The starting design was a 120-residue nanobody directed at the ferredoxin subunit of nitrite reductase and ring-hydroxylating dioxygenase from Solitalea. All structures and outcomes described here were predicted by computation, and none came from an assay.

Target sequence: MAVKWYKLEGINWIEQDNRNYSLAFQKIGSAKICLLKRGDAIDAFQNKCPHAGGSLSEGWVENDSIVCPVHRHKFDIKNGRETTEQGNCIRIYPVKIIDADLFIGLPVSYLNPINWFK

Starting nanobody: QVQLQESGGGLVQAGGSLRLSCAASGRTRSLDSTAWFRQTPGKEREFVAAIQIRVGITLYADSVKGRLTISRGNAKNTVSLQMNVLKPDDTAVYYCAAQFEGRSRSGSYWGQGTQVTVSS

Predicted starting complex, target first:
Amino acid sequence: MAVKWYKLEGINWIEQDNRNYSLAFQKIGSAKICLLKRGDAIDAFQNKCPHAGGSLSEGWVENDSIVCPVHRHKFDIKNGRETTEQGNCIRIYPVKIIDADLFIGLPVSYLNPINWFK
Amino acid sequence: QVQLQESGGGLVQAGGSLRLSCAASGRTRSLDSTAWFRQTPGKEREFVAAIQIRVGITLYADSVKGRLTISRGNAKNTVSLQMNVLKPDDTAVYYCAAQFEGRSRSGSYWGQGTQVTVSS
């Protein structure tokens, strides 16, 4: 699957009170993306919970999992697998940092406008 | 209810110009992903131009590059398509499609279309 790297700018990080992480939301092409910052580590994954369509960027982190605020389904931040026996997954997007700039890798099809409105 | 409304279509001589507008109304957030498509009878809907306002992306079909320009409109929640040097082949119904800013589930919205007719 071909991937295009996109530089992320203007990220609105929402710091979680009494927590050591921040969450953000970005929309690029057809992708709605949840971003997680823990110290210098950045993770990026699909924002849509596959169970009921909740927004993961409005959830919270427990034990290296993102928790959906709707029904509390949990997904491992590194591999995207649900930590219950339900078998759902969320897509994990690669990120890289070059000279302090953050880049996210997205499938090329996400940047085709024909695919934005499906 | 959210509505998209196209305007600015009509009859124009070849070489002429038209400015299409797509306006969102209702209780809406700001427009973000917006595109124009066109369709002639018997053909599939064809991509024309797109803008993703938040990240500053614009895209054009090869058949319209240099002649058409998509941009934010002057009014809130509008997007415009400036169409210059129109050709008979540009004759079609032009549809606006849009998504609004938002984190959670967002639907895509389509306007009803506006007819553009370019006579030779």

Residues are numbered sequentially along each chain, not by an antibody scheme. Target residues are always labelled as such, and all others belong to the nanobody.

The nanobody sat against the target's hydrophobic C-terminal segment. Target F117 was surrounded by S33 and A35 of CDR1, A97, Q99 and S108 of CDR3, and framework residues F37 and W110. F47, A50 and L59 lay against target P113, with the latter two also meeting target W116. CDR2 reached target Y6, G10 and I28, while CDR3 extended to target F25, K27 and K32. Each new design was built on the best one so far, called the template, and compared with it.

The first design combined S33W in CDR1 with R103M in CDR3. S33 had rested against target W116 and F117, and R103 against target F25. The design ranked lower than the template, and no reliable binding arrangement emerged. A rigid indole may have been too bulky beside the two target rings, though the loss of arginine could also have mattered.

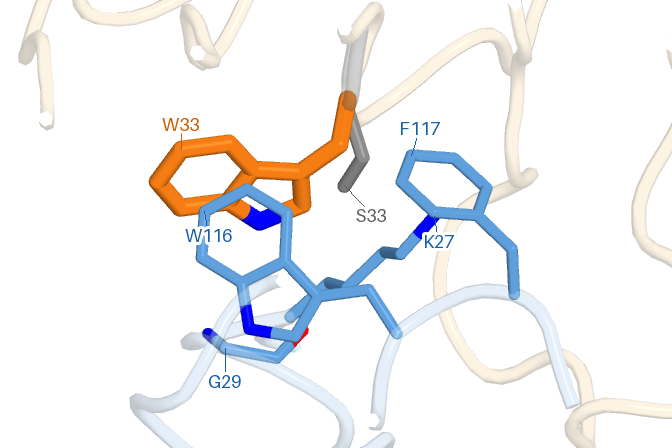
S33W overlaid on the template's pose near target W116 and F117, with the old side chain gray, the new one orange and target residues blue. Each close-up shows one of several predicted models, with close polar atoms joined by dashes; the description keeps to bonds found in a majority of the models.

Next came D32T in CDR1, R54S in CDR2 and E101A in CDR3. D32 had grazed target K27, R54 had hydrogen-bonded to the backbone of target G10, and E101 had no lasting contact. Together they were predicted to destabilize the complex. The nanobody's position became uncertain, leaving no contacts to show which of the three lost charges, if any, was responsible.

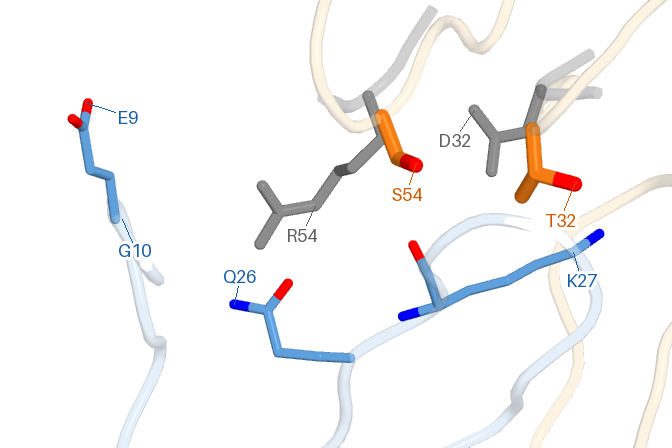
R54S and D32T on the template's pose, with target E9, G10, Q26 and K27.

V55I in CDR2 was then paired with S108N in CDR3. V55 had only just reached target K27 and I28, whereas S108 lay against target F117. The modelled interface deteriorated, and the new side chains could not be placed with confidence. Asparagine's larger polar group may have fitted poorly beside the phenyl ring. The starting design remained the template.

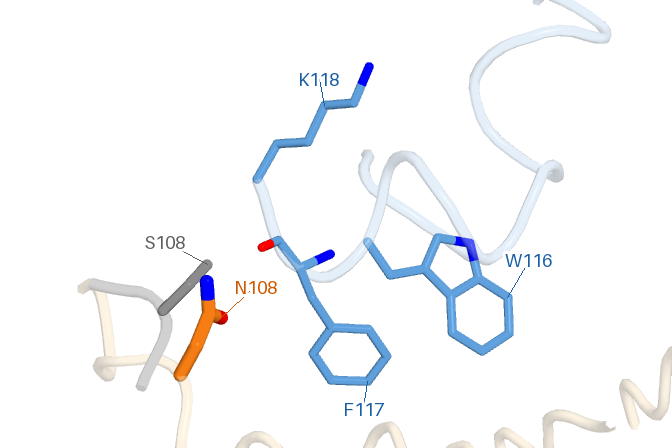
S108N beside target W116, F117 and K118.

A35F and S108G replaced two small residues that both bordered target F117. This pair was predicted to be harmful and gave no dependable pose. Phenylalanine at 35 probably competed for the space occupied by the target's own ring, while glycine at 108 would have removed a contact and loosened the base of CDR3.

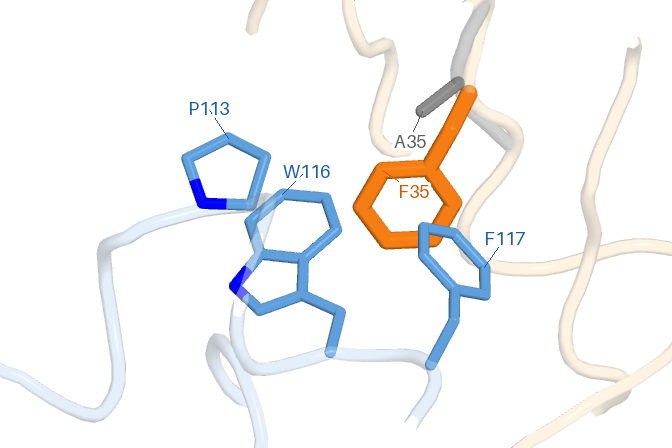
A35F on the template's pose, facing target P113, W116 and F117.

Another design brought D32T and V55I together with R105T in CDR3. All three old residues had been marginal: D32 near target K27, V55 near target K27 and I28, and R105 near target K32 and G53. It ranked higher and became the template.

I55 now packed against target Y6, I28 and L111, while T32 and T105 only brushed target K27. Q52 moved its hydrogen bond from the backbone of target G29 to that of target K27, and R54 formed a backbone-to-backbone bond with target E9 and packed on target G10. The bonds from Q99 to target K27 and from S104 to target K32 disappeared. Isoleucine's extra carbon plausibly filled out a hydrophobic patch, although no replacement was tested alone. Both D32T and V55I had appeared in lower-ranking designs, so their companions evidently mattered.

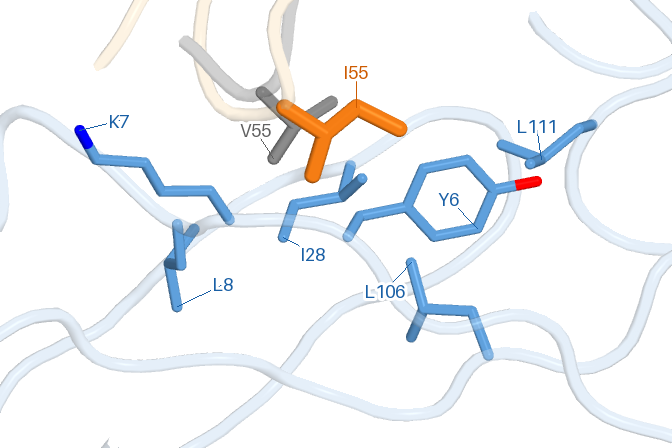
V55I, with the old binder laid onto the new pose, among target Y6, L8, I28 and L111.

On this template, T58A in CDR2 accompanied G102T in CDR3. T58 had made no consistent contact, and G102 had skimmed target F25 and K27. The design ranked far lower, with no trustworthy pose. Such sparse contacts explain little, but glycine permits backbone angles that a beta-branched threonine resists, and the loop may have needed them.

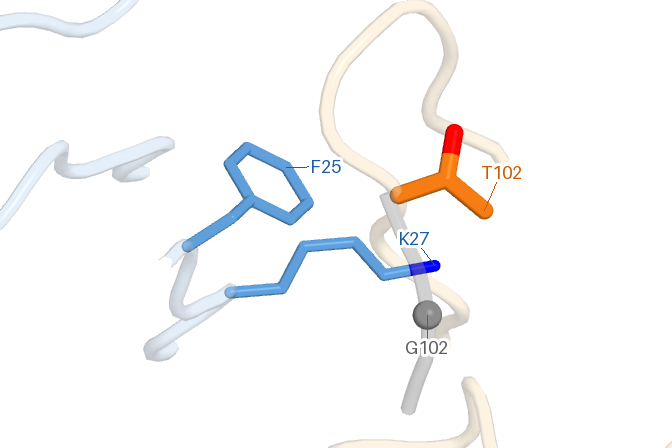
G102T on the template's pose, near target F25 and K27.

T34M and Q52H were tried next. T34 in CDR1 had lightly touched target F117, while Q52 in CDR2 had bonded to the backbone of target K27 and packed against target I28 and W116. The pair was predicted to destabilize the complex greatly, and the docking became uncertain. Histidine can form hydrogen bonds, but its ring may not have matched the reach of glutamine's slender, flexible side chain.

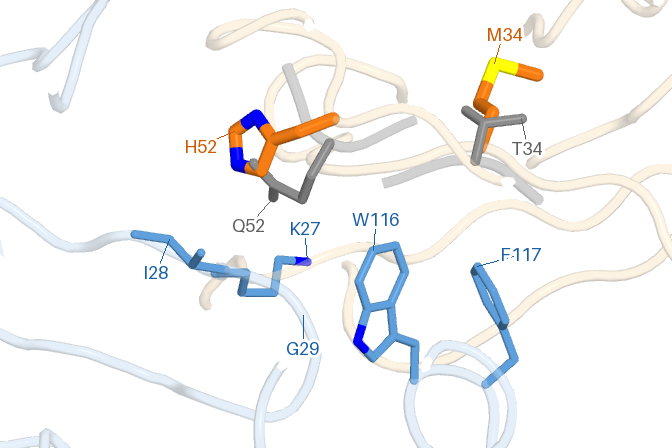
Q52H and T34M on the template's pose, with target K27, I28, W116 and F117.

R54Y and R103Q exchanged two arginines. R54 had bonded through its backbone to target E9 and lain against target G10 and Q26. R103, in this template, packed on target F25 and formed a salt bridge with target E58. The modelled interface deteriorated sharply, leaving no credible pose. Tyrosine may have crowded the close approach of the two backbones, and glutamine offered neither a charge nor much nonpolar surface to make up for it.

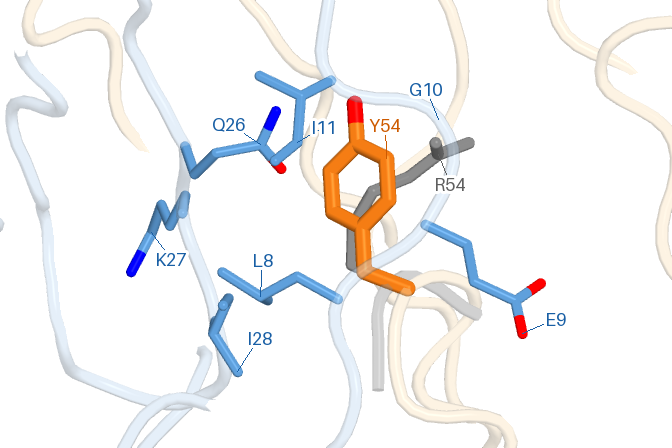
R54Y beside target E9, G10, Q26 and K27.

The following design carried I55M and G102Q. I55 had nestled against target Y6, I28 and L111, and G102 had been just within reach of target F25 and K27. These replacements were predicted to be very harmful, and the complex had no well-defined arrangement. Methionine kept the hydrophobic character but lost isoleucine's compact branching. Alternatively, as with G102T, the cost may have come from giving up glycine.

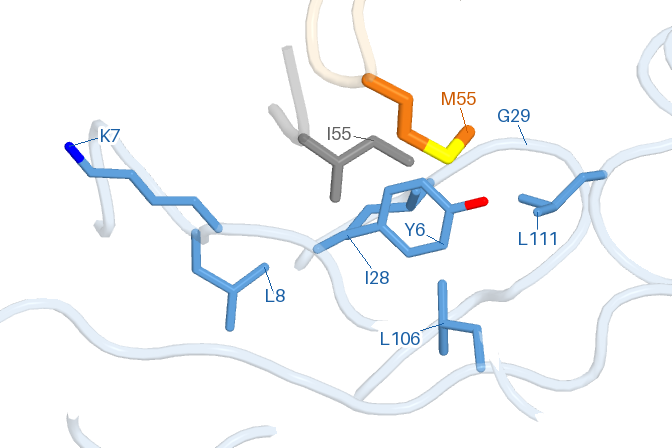
I55M among target Y6, L8, I28 and L111.

Q99L, R103P and S108N all fell in CDR3. Q99 had hydrogen-bonded to the backbone of target W116 and, like S108, packed on target F117, while R103 had engaged target F25 and E58. The design ranked much lower and could not be docked convincingly. Leucine cannot make glutamine's hydrogen bond, which offers one explanation, but S108N had also appeared in an earlier setback, and proline's share could not be separated.

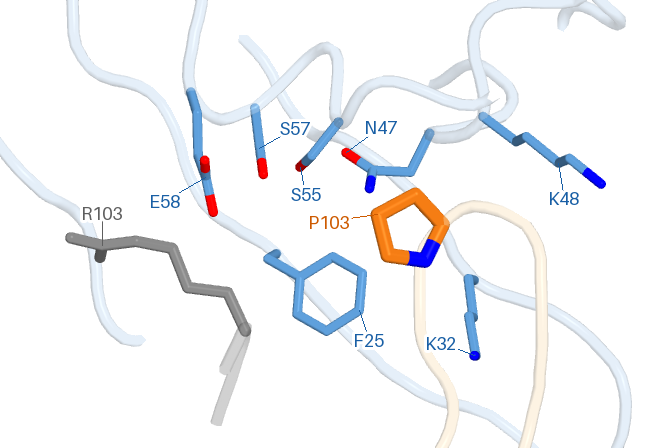
R103P on the template's pose, near target F25, S55 and E58.

Q52L was then combined with E101A and S108T. Q52 had contacted target K27, I28 and W116, E101 had no steady partner, and S108 had flanked target F117. A large destabilization of the complex was predicted, with no reliable contacts to inspect. Leucine might suit the hydrophobic neighbours of position 52, yet it would leave the backbone of target K27 without that hydrogen-bond partner. Threonine also added a methyl group beside target F117.

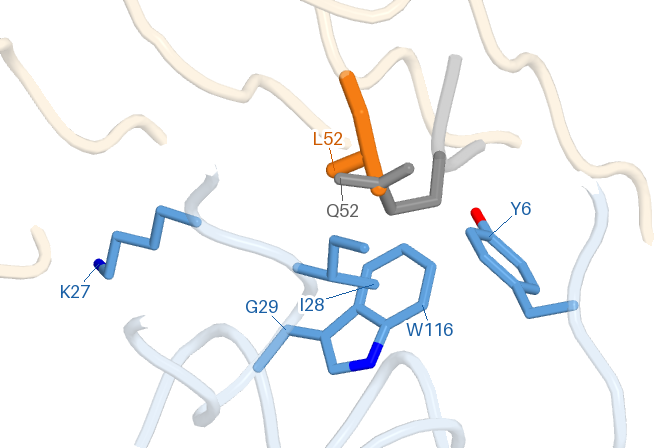
Q52L near target K27, I28 and W116.

F100E and S108I altered the two sides of CDR3, where F100 had glanced off target K27 and S108 had met target F117. The modelled interface deteriorated severely and lost any clear pose. A glutamate near a lysine and an isoleucine near a phenylalanine both look complementary. However, F100 may have supported the loop's shape, and position 108 may have lacked room for a branched side chain.

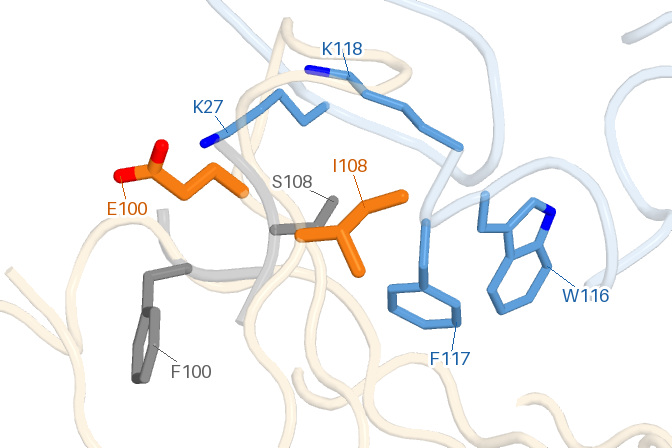
S108I and F100E on the template's pose, with target K27, W116 and F117.

R54S and R103P were next tried together. R54 had lain along target E9, G10 and Q26, and R103 had contacted target F25 and held the salt bridge to target E58. The pair was predicted to stabilize the complex, and both replacements entered the template.

S54 kept the backbone bond with target E9 and added hydrogen bonds to target Q26 and the backbone of target K27. P103 packed against target F25, S55 and E58. Q99 gained contact with target K27, while Q52 lost its bond to that residue and I57 left target Y6. The small hydroxyl probably fitted polar groups close to the backbone, and proline may have stiffened CDR3 while supplying a nonpolar surface. The salt bridge was therefore dispensable here. Each replacement had earlier been part of a lower-ranking design, which shows how poorly a combined result judges its parts.

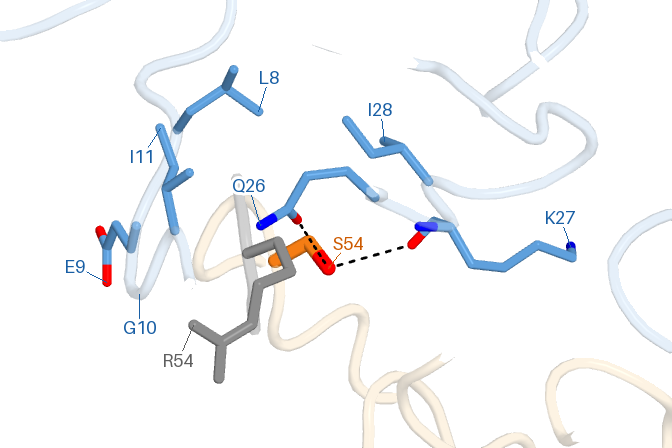
R54S beside target E9, Q26 and K27.

I55W and L59S followed, both in CDR2. I55 now touched target Y6 and I28, and L59 covered target P113 and W116. The design fell far below the template in rank, with no secure placement. Tryptophan may have overfilled a patch that accommodated isoleucine, and serine would have removed much of the hydrophobic cover from the target's C-terminal helix.

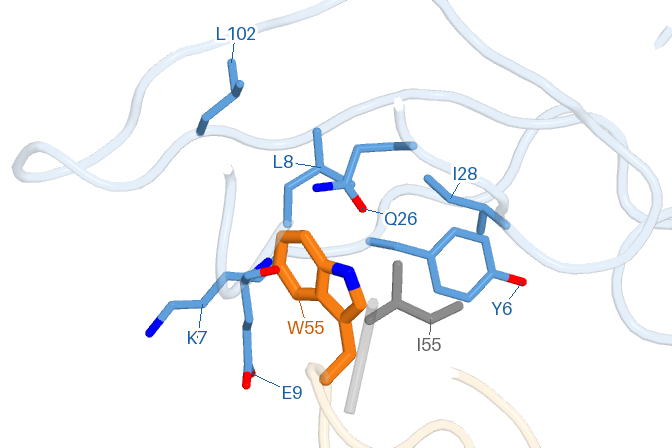
I55W on the template's pose, near target Y6, L8 and I28.

S54E and S106D introduced two acidic residues. S54 had bonded to target E9, Q26 and K27, while S106 in CDR3 had only faint contact with target K32. The combination was predicted to be highly harmful, and its binding mode was unresolved. Glutamate at 54 could not donate serine's side-chain hydrogen bond and may have been repelled by target E9. Any attraction between D106 and target K32 apparently did not compensate.

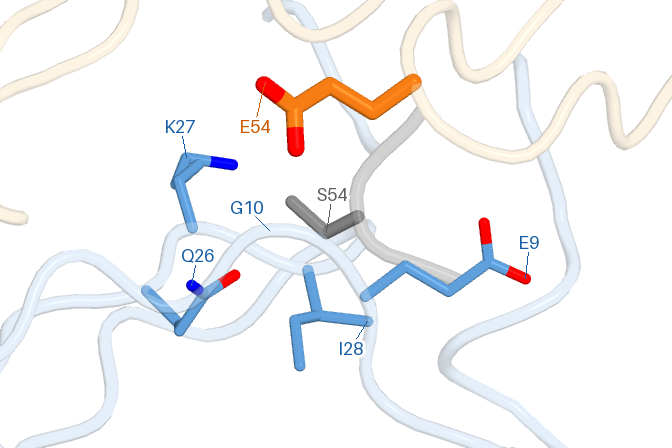
S54E on the template's pose, with target E9, Q26 and K27.

A35E and Q52E acted nearer the centre, where A35 had packed on target F117 and Q52 on target I28 and W116. The modelled interface deteriorated drastically, with no convincing pose. Burying carboxylates against nonpolar side chains strips away their water without providing a counter-charge, which was the likely cost at either position.

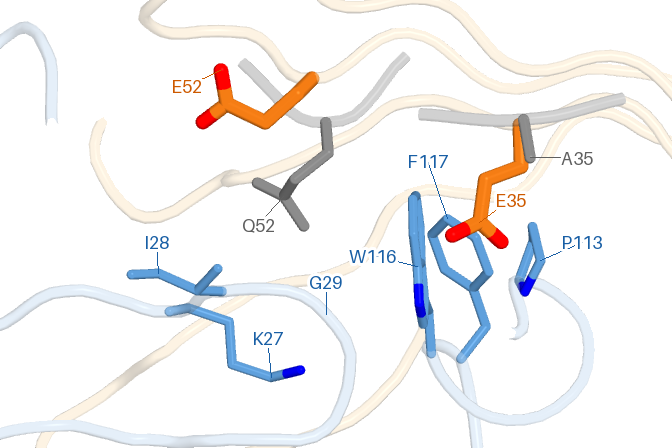
Q52E and A35E on the template's pose, with target I28, W116 and F117.

S33M in CDR1 was paired with G56S in CDR2. In this template S33 touched only target W116, and G56 barely reached target E9. The replacements were predicted to be helpful, and both were kept.

M33 stretched across target K27, G29, W116 and F117, and S56 hydrogen-bonded to target E9. Q52 regained its bond to the backbone of target K27, while Q99 lost its packing against that residue. Flexible methionine may have followed a contour that the rigid tryptophan tried earlier could not. Since both new side chains made contacts, either could have contributed.

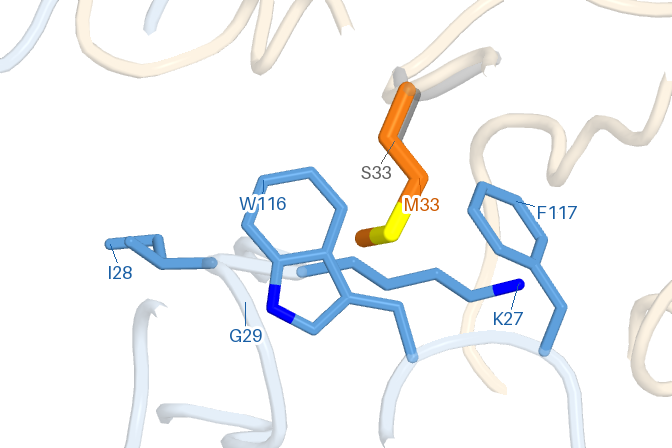
S33M among target K27, G29, W116 and F117.

F100Y and S108E were then introduced into CDR3. The backbone of F100 had by now formed a hydrogen bond to target K27, and S108 still lay against target F117. The design ranked far lower and yielded no dependable pose, so the template stood. Tyrosine could in principle keep a backbone bond, making the charge beside target F117 the likelier problem, though its added hydroxyl could not be cleared.

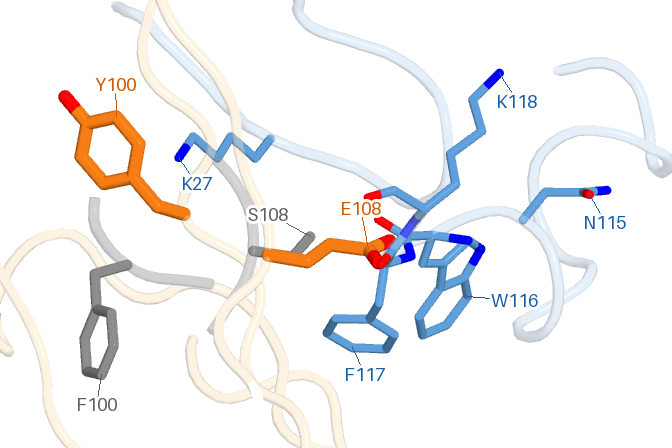
S108E and F100Y on the template's pose, near target K27, F117 and K118.

The best design overall was thus the one completed by S33M and G56S, which also carried D32T, R54S, V55I, R103P and R105T. It ranked far higher than the starting nanobody, although confidence in its predicted interface was only moderate.

Final nanobody: QVQLQESGGGLVQAGGSLRLSCAASGRTRSLTMTAWFRQTPGKEREFVAAIQISISITLYADSVKGRLTISRGNAKNTVSLQMNVLKPDDTAVYYCAAQFEGPSTSGSYWGQGTQVTVSS

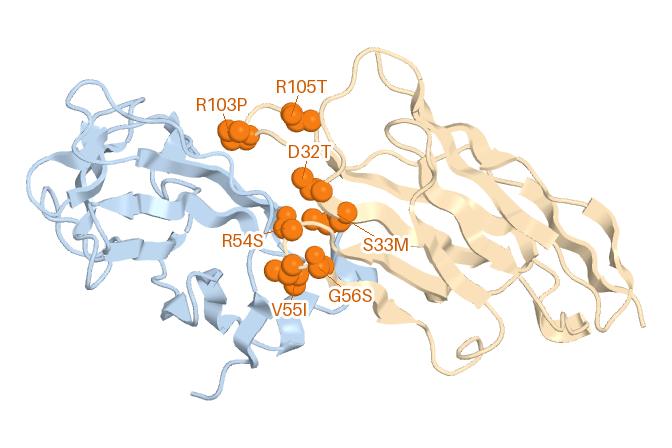
The final complex, with the target pale blue, the nanobody pale orange and side chains that differ from the start as orange spheres.

The predictions favored a close, uncharged fit around target P113, I114, W116 and F117. Framework residues F37, F47 and W110, together with L59, supplied the large hydrophobic surfaces, while A35, A50, A97 and S108 were small enough to leave room for the target's rings. Flexible M33 linked this core to target K27, and branched I55 covered target Y6, L8, I28 and L111. Along the polar edge they favored neutral hydrogen-bonding side chains: Q52 and Q99 for the target backbone, and small S54 and S56 for target E9, Q26 and K27. Compact P103 suited the surface at target F25 and E58.

The predictions argued against acidic residues in the core or beside target E9, bulky rings at 33, 35, 54 or 55, and loss of the hydrophobic cover at 59. Every design that replaced Q52, F100, G102 or S108 ranked lower as well. Because replacements always came in groups, these are leanings rather than verdicts on single residues, but together they favored preserving the core and adding modest, well-fitted contacts around it.